# Minibinder replacements against an HxlR family transcriptional regulator

The target is an HxlR family transcriptional regulator from Actinomycetes.

Target sequence: MTQLGQYTCGLDAAFAVVDGKWKPLILWELQEGPKRFNALHRSLPGVSQKMLTQHLKELQRHGVVHRESYHEVPPRVEYSMTPVGRELLDALEPLGDWATKHIALICEGEAS

Starting binder: MLKILRGKSKKEIEEIFKEGAPHFVRAGKEYGFSDKQIEKLFELFYNMALAKAEKEELKKLLNQ

Backbone model:
Amino acid sequence: MTQLGQYTCGLDAAFAVVDGKWKPLILWELQEGPKRFNALHRSLPGVSQKMLTQHLKELQRHGVVHRESYHEVPPRVEYSMTPVGRELLDALEPLGDWATKHIALICEGEAS
Amino acid sequence: MLKILRGKSKKEIEEIFKEGAPHFVRAGKEYGFSDKQIEKLFELFYNMALAKAEKEELKKLLNQ
Repeated sequence: MTQLGQYTCGLDAAFAVVDGKWKPLILWELQEGPKRFNALHRSLPGVSQKMLTQHLKELQRHGVVHRESYHEVPPRVEYSMTPVGRELLDALEPLGDWATKHIALICEGEAS
Repeated sequence: MLKILRGKSKKEIEEIFKEGAPHFVRAGKEYGFSDKQIEKLFELFYNMALAKAEKEELKKLLNQ
């Protein structure tokens, strides 16, 4: 049993939550703080409102995004990342460092 | 995350990922990732790198 093999089991579970192009980007945007739907939509060029709505519902169901509705006139709705969602992003950070190291090695010519 | 790609244009990032893909695949296989996991990892970080570059380009235009 390799130590890396243990990470691959957890990785499949993580991809079940943040599958596709948009879900990881949505979480990344929310790490800055709560955002309204239109702010998220503007920060993600190319995603349709229909797709963004669907992705947010799925991320809520997985427990990584929280939707809060404030009873104002007109109503204010904000989306935020949950502690579980933050833990998920933190777990992906070392993989991102590993990935960019191996992708960029050709450009730098390092013997690492 | 993705700091080594800071300042790169979208076109440069596309070229870096295209040229780096064979090495990334070999490294992923040596570490024990499945082909599907390697594909998803590559796609994940490629999309994030492109999104970051697009935001940096937009910020430069707004600051002119």

All structures and binding effects described here are computed predictions, not laboratory measurements.

## The surface around target Leu11 and Trp98

Phe33Leu makes the first candidate a poorer predicted binder than the starting design, the initial baseline. Binder Phe33 lies in a loop against target Leu4, Thr8, Leu11, Leu95 and Trp98. With leucine, the binder cannot be placed reliably, suggesting that this largely nonpolar patch needs the broad ring.

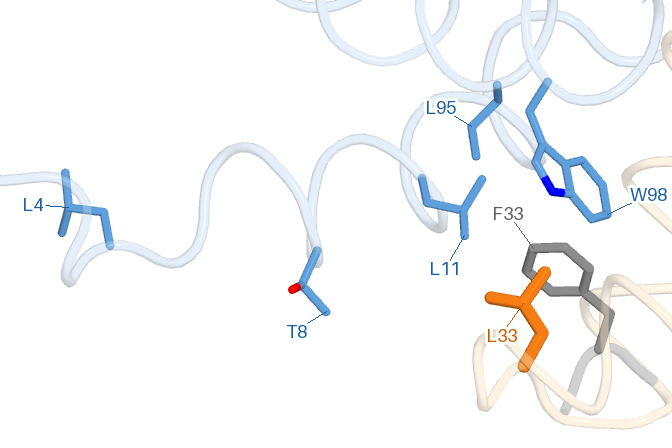
Phe33Leu near target Leu4, Thr8, Leu11, Leu95 and Trp98, with the old side chain gray, the new one orange and target residues blue. These views use one predicted model apiece and draw its polar contacts as dashes; the discussion ignores those that don't recur across predictions.

Leu41Ile, in the binder's second helix, is predicted to strengthen binding and enters the baseline. Both side chains contact target Leu11, Phe15 and Leu95. Binder Leu44 gains target Phe15, while binder Leu2 loses target Thr100. Isoleucine branches closer to the backbone and may fit this hydrophobic surface more snugly.

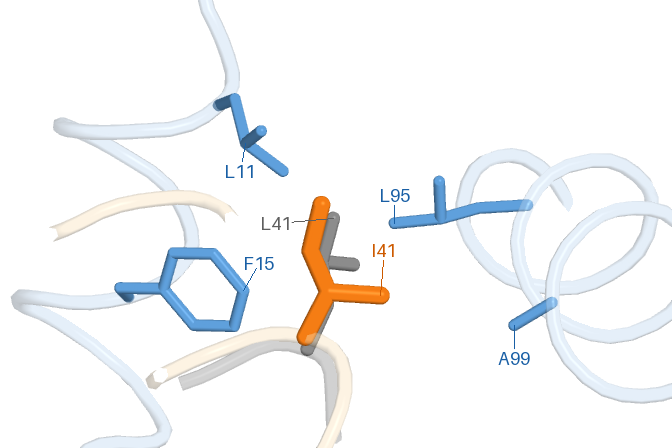
Leu41Ile beside target Leu11, Phe15, Leu95 and Ala99.

## Contacts near target Trp28, Thr100 and Ile103

Phe17Val with Ala51Phe underperforms in silico. In the baseline, Phe17 in the first helix meets target Ile103, and Ala51 in the second meets target Leu25. The candidate has no dependable placement, so lost packing at 17 cannot be distinguished from crowding at 51.

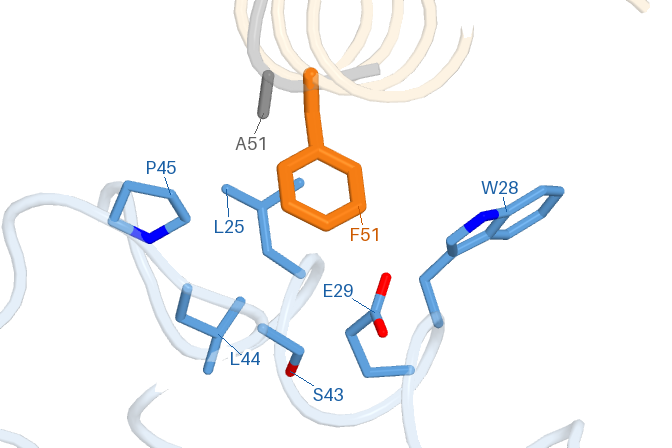
Ala51Phe near target Leu25, Trp28 and Glu29.

Ile4Leu with Phe33Asn gives a far poorer predicted binder. The original loop residues contact target Thr100 (Ile4) and target Leu11 and Trp98 (Phe33), and the new arrangement is uncertain. A small amide would cover a nonpolar patch poorly, consistent with the Phe33Leu result, but Ile4Leu may also contribute.

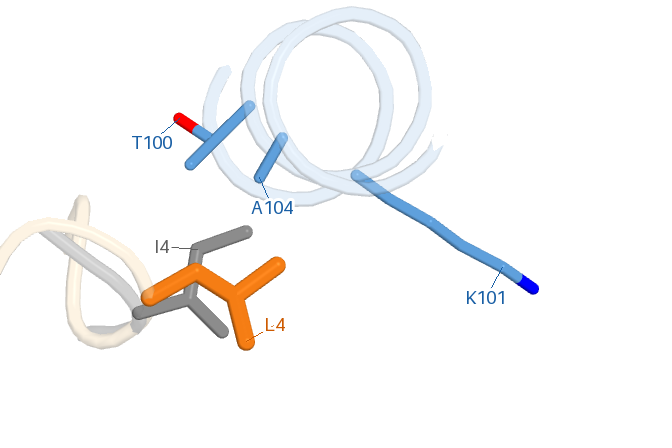
Ile4Leu near target Thr100, Lys101 and Ala104.

Together, Met1His and His23Thr are predicted to weaken binding. The binder's terminal Met1 rests on target Trp28, Leu92, Glu93 and Gly96, while its His23, in the first helix, hydrogen-bonds to target His102 and touches Leu105. No trustworthy complex emerges, and losing either the flexible nonpolar chain or the hydrogen bond could be responsible.

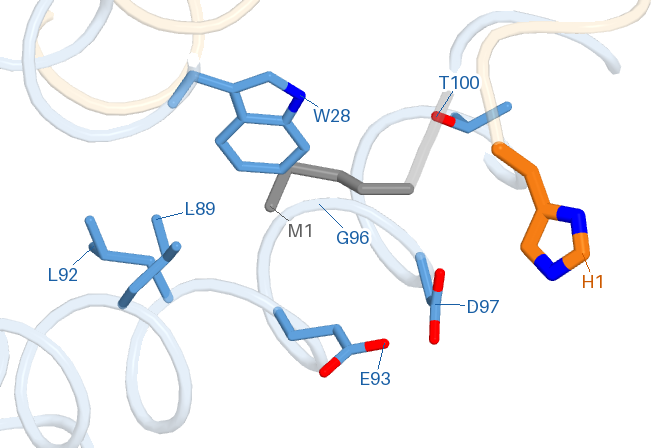
Met1His near target Trp28, Leu92, Glu93 and Gly96.

Ala51His outperforms the baseline in silico and is carried forward. Alanine reaches only target Leu25, whereas histidine adds Trp28, Leu44 and a hydrogen bond to Glu29. Binder Leu44 also gains target Leu92, and binder Met1 loses target Trp28. A polar ring plausibly suits a site where nonpolar side chains adjoin a carboxylate.

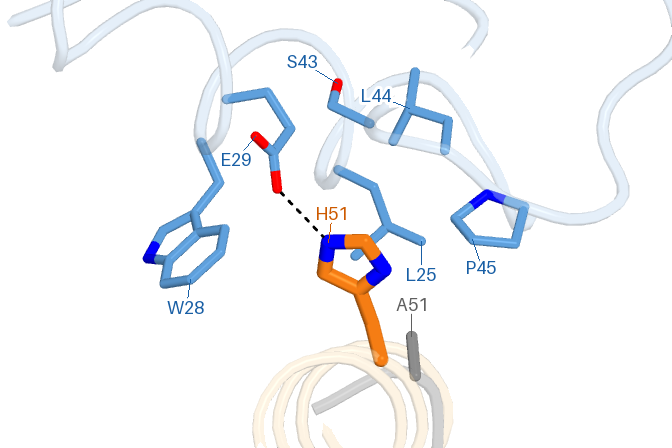
Ala51His beside target Leu25, Trp28, Glu29 and Leu44.

## The binder's second helix

Gln37Met leaves predicted binding about the same and is not adopted. Glutamine touches target Leu11 and hydrogen-bonds to Asp12. Methionine lies against both and reaches Phe15, while binder Ile41 loses target Leu11. Added nonpolar contact may offset the missing hydrogen bond.

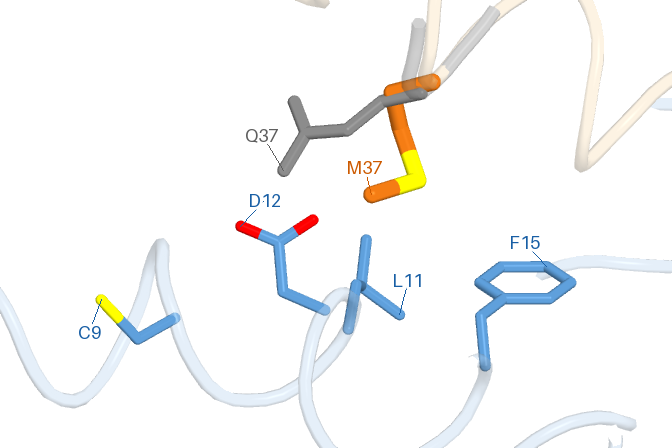
Gln37Met beside target Leu11, Asp12 and Phe15.

The Leu44Trp candidate is a poorer predicted binder. Tryptophan keeps leucine's contacts with target Phe15, Pro24 and Leu92 and adds Leu95 and Gly96. However, binder Phe45 loses target Leu95, and binder Lys55 loses contact with target Glu29. The bulky indole may displace its neighbors, so a wider footprint need not mean a better fit.

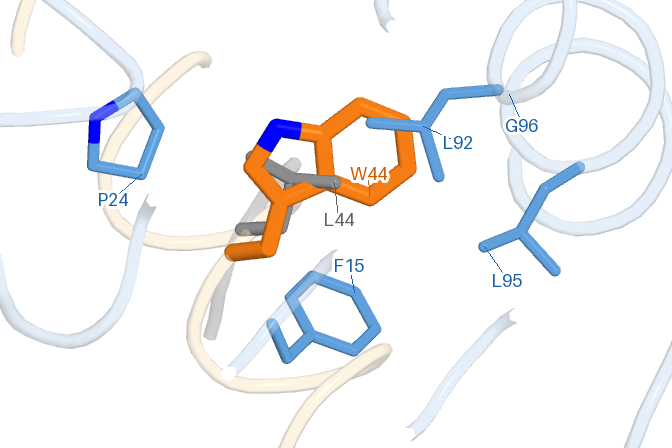
Leu44Trp among target Phe15, Pro24, Leu92, Leu95 and Gly96.

Gln37Ala combined with Asn47Tyr is predicted to weaken binding. Alanine gives up target Leu11 and the hydrogen bond to Asp12, only grazing Phe15. Tyrosine meets target Lys21, as asparagine does. Binder Ile41 and Lys55 also lose contact with target Leu11 and Glu29, respectively. Uncompensated shortening at 37 is a plausible cause, though neither replacement is tested alone.

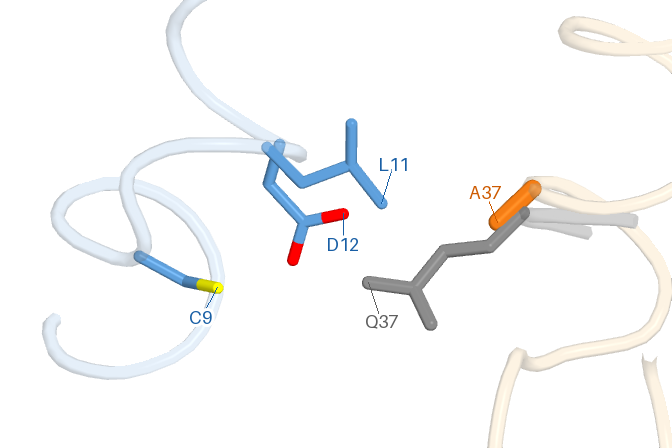
Gln37Ala near target Cys9, Leu11 and Asp12.

Glu43Phe performs much like the baseline in silico and is set aside. Neither side chain engages the target consistently, which probably explains why exchanging a charge for a ring matters so little.

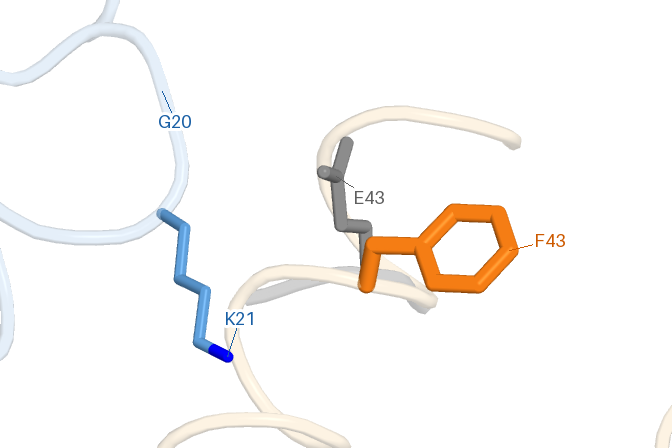
Glu43Phe with target Gly20 and Lys21.

## The target's tryptophans and the helix carrying Ile103

Tyr31Glu with Lys52Ile yields a better predicted binder, and both join the baseline. At the end of the binder's first helix, Glu31 keeps tyrosine's contact with target Trp98 and adds Leu4. In the second helix, Ile52 meets target Trp28, as lysine does. Binder Met1, Leu2 and Met48 gain target Trp28, Gly96 and Pro24, respectively, while binder His51 loses Trp28. Isoleucine may be a better nonpolar partner for the indole, but the credit cannot be divided.

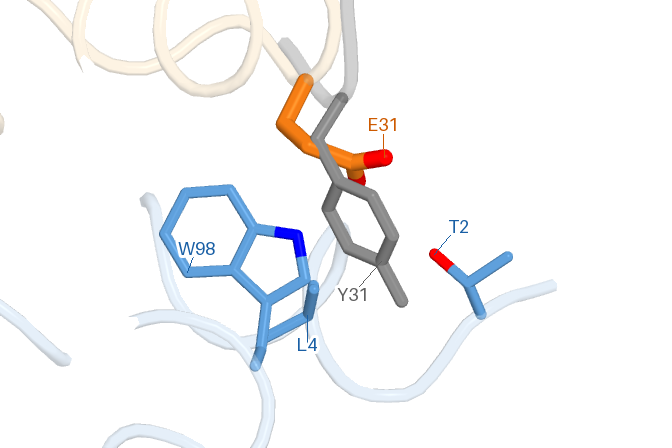
Tyr31Glu near target Thr2, Leu4 and Trp98.

Gly20Glu is predicted to weaken binding sharply. This glycine in the binder's first helix only brushes target His102, Ile103 and Leu105, whereas glutamate presses against Ile103 and Ile106. Some contacts appear elsewhere, but binder Met1, Leu2 and Leu5 lose target Leu92, Gly96 and Thr100, respectively. A charged side chain in this tight, nonpolar space probably shifts the binder.

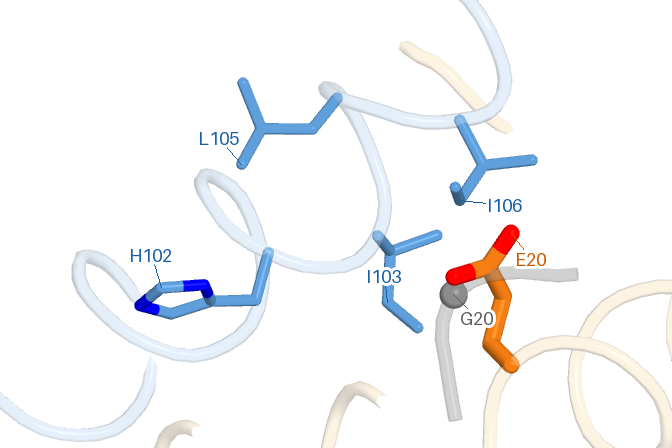
Gly20Glu near target His102, Ile103, Leu105 and Ile106.

Ala27His with Phe45Trp underperforms by a wide margin in silico. Binder position 27 touches target His102 either way. At binder position 45, tryptophan retains target Leu95 and Gly96 but exchanges Leu92 for Ala99. Binder Met1 and Leu2 again lose target Leu92 and Gly96. Both replacements add bulk, and either could disturb the fit.

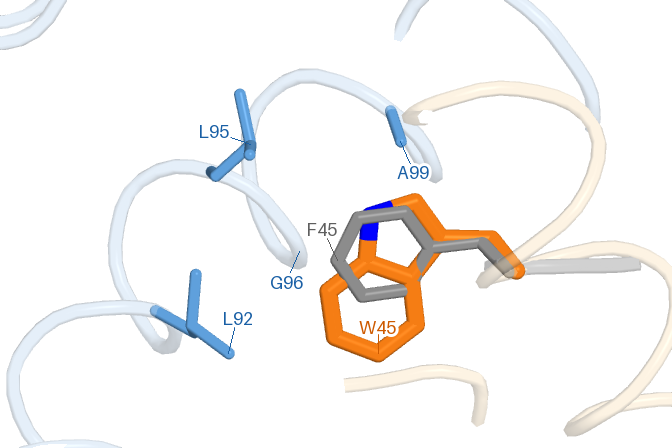
Phe45Trp beside target Leu92, Leu95, Gly96 and Ala99.

Pairing Phe24Leu with Gln37Met is predicted to strengthen binding, and both are retained. Leu24, in the binder's first helix, preserves contact with target Trp98, Ala99 and Ile103. Met37 trades hydrogen bonds to target Asp12 and the Thr8 backbone for packing across Leu11, Asp12 and Phe15. Binder Ala27 and Asn47 gain target Trp98 and Lys21, while binder His23 and Ile41 lose packing against His102 and Leu11. Gln37Met alone makes little difference on an earlier baseline, so the smaller Leu24 may let the helix settle closer, although the pair could act jointly.

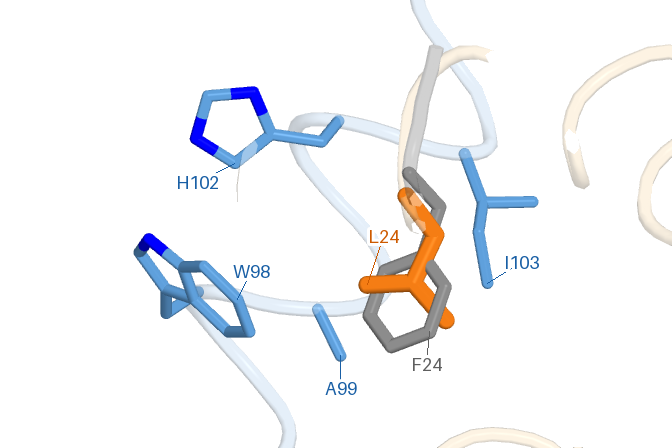
Phe24Leu beside target Trp98, Ala99, His102 and Ile103.

## The edges of the interface

Glu19Asp has no appreciable effect on predicted binding, and the baseline stands. This position in the binder's first helix has no lasting target contact with either residue, and the charge is conserved.

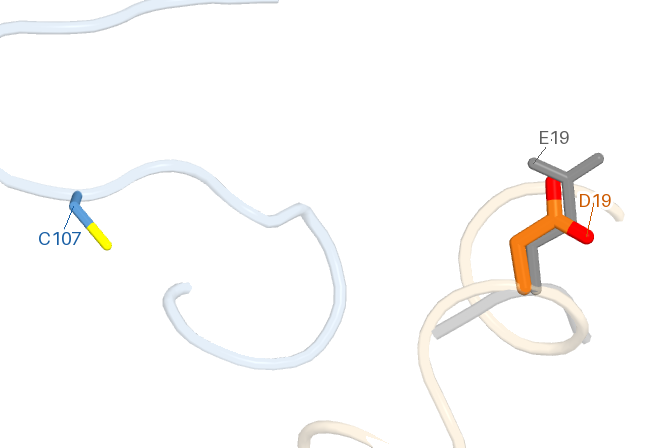
Glu19Asp with target Cys107.

Glu19Asp together with Glu54Arg also matches the baseline in silico and is not kept. Binder Asp19 again stays clear of the target. Late in the second helix, Glu54 only skims target Pro45, whereas arginine rests on it and hydrogen-bonds to the Ser43 backbone. Binder Lys55 gains contact with target Glu29 and a salt bridge to Glu32, but binder Asn47 loses target Lys21. Such peripheral polar contacts may do little more than replace interactions with water.

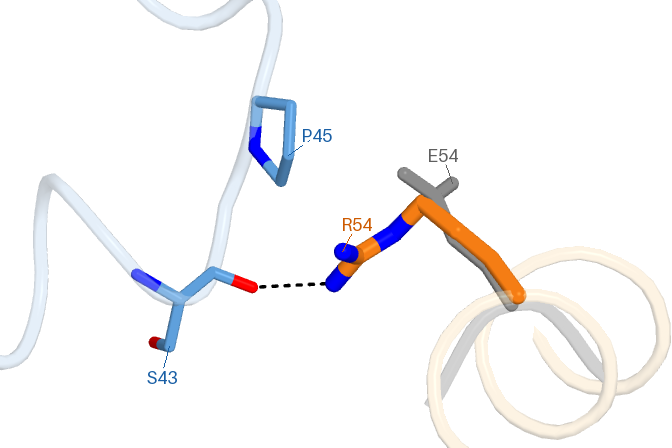
Glu54Arg beside target Ser43 and Pro45.

## What the target favors

The best design carries Phe24Leu, Tyr31Glu, Gln37Met, Leu41Ile, Ala51His and Lys52Ile. It is a far better predicted binder than the starting design, with a confidently modelled interface.

Final binder: MLKILRGKSKKEIEEIFKEGAPHLVRAGKEEGFSDKMIEKIFELFYNMALHIAEKEELKKLLNQ

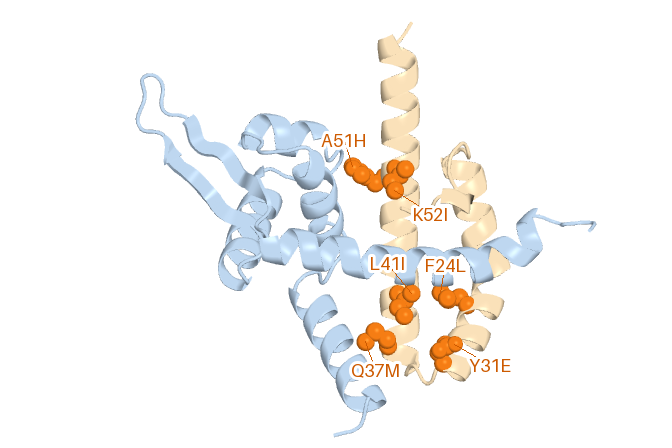
The whole final complex, with the target pale blue, the binder pale orange and side chains that differ from the start as orange spheres.

The predictions favor a closely fitted, mostly nonpolar interface. Around target Leu11, Phe15, Leu92 and Leu95, they favor an aromatic ring at binder position 33, isoleucine at 41 and leucine at 44, with Phe45 alongside and methionine or glutamine at 37. Target Trp98, Ala99 and Ile103 accommodate binder Leu24, with little room apparent at binder position 20. Near target Leu25, Trp28 and Glu29, the preferred binder has a hydrogen-bonding histidine at 51, supported by Met48, Ile52 and the Lys55 salt bridge. The support for Leu24, Glu31, Met37 and Ile52 comes only from paired replacements.

The predictions disfavor leucine at binder position 33, glutamate at 20 and tryptophan at 44. Paired results also suggest caution about shortening 17 or 37, enlarging 27 or 45, and replacing Met1 or His23. The replacements tried at peripheral positions 19, 43 and 54 offer no clear predicted gain.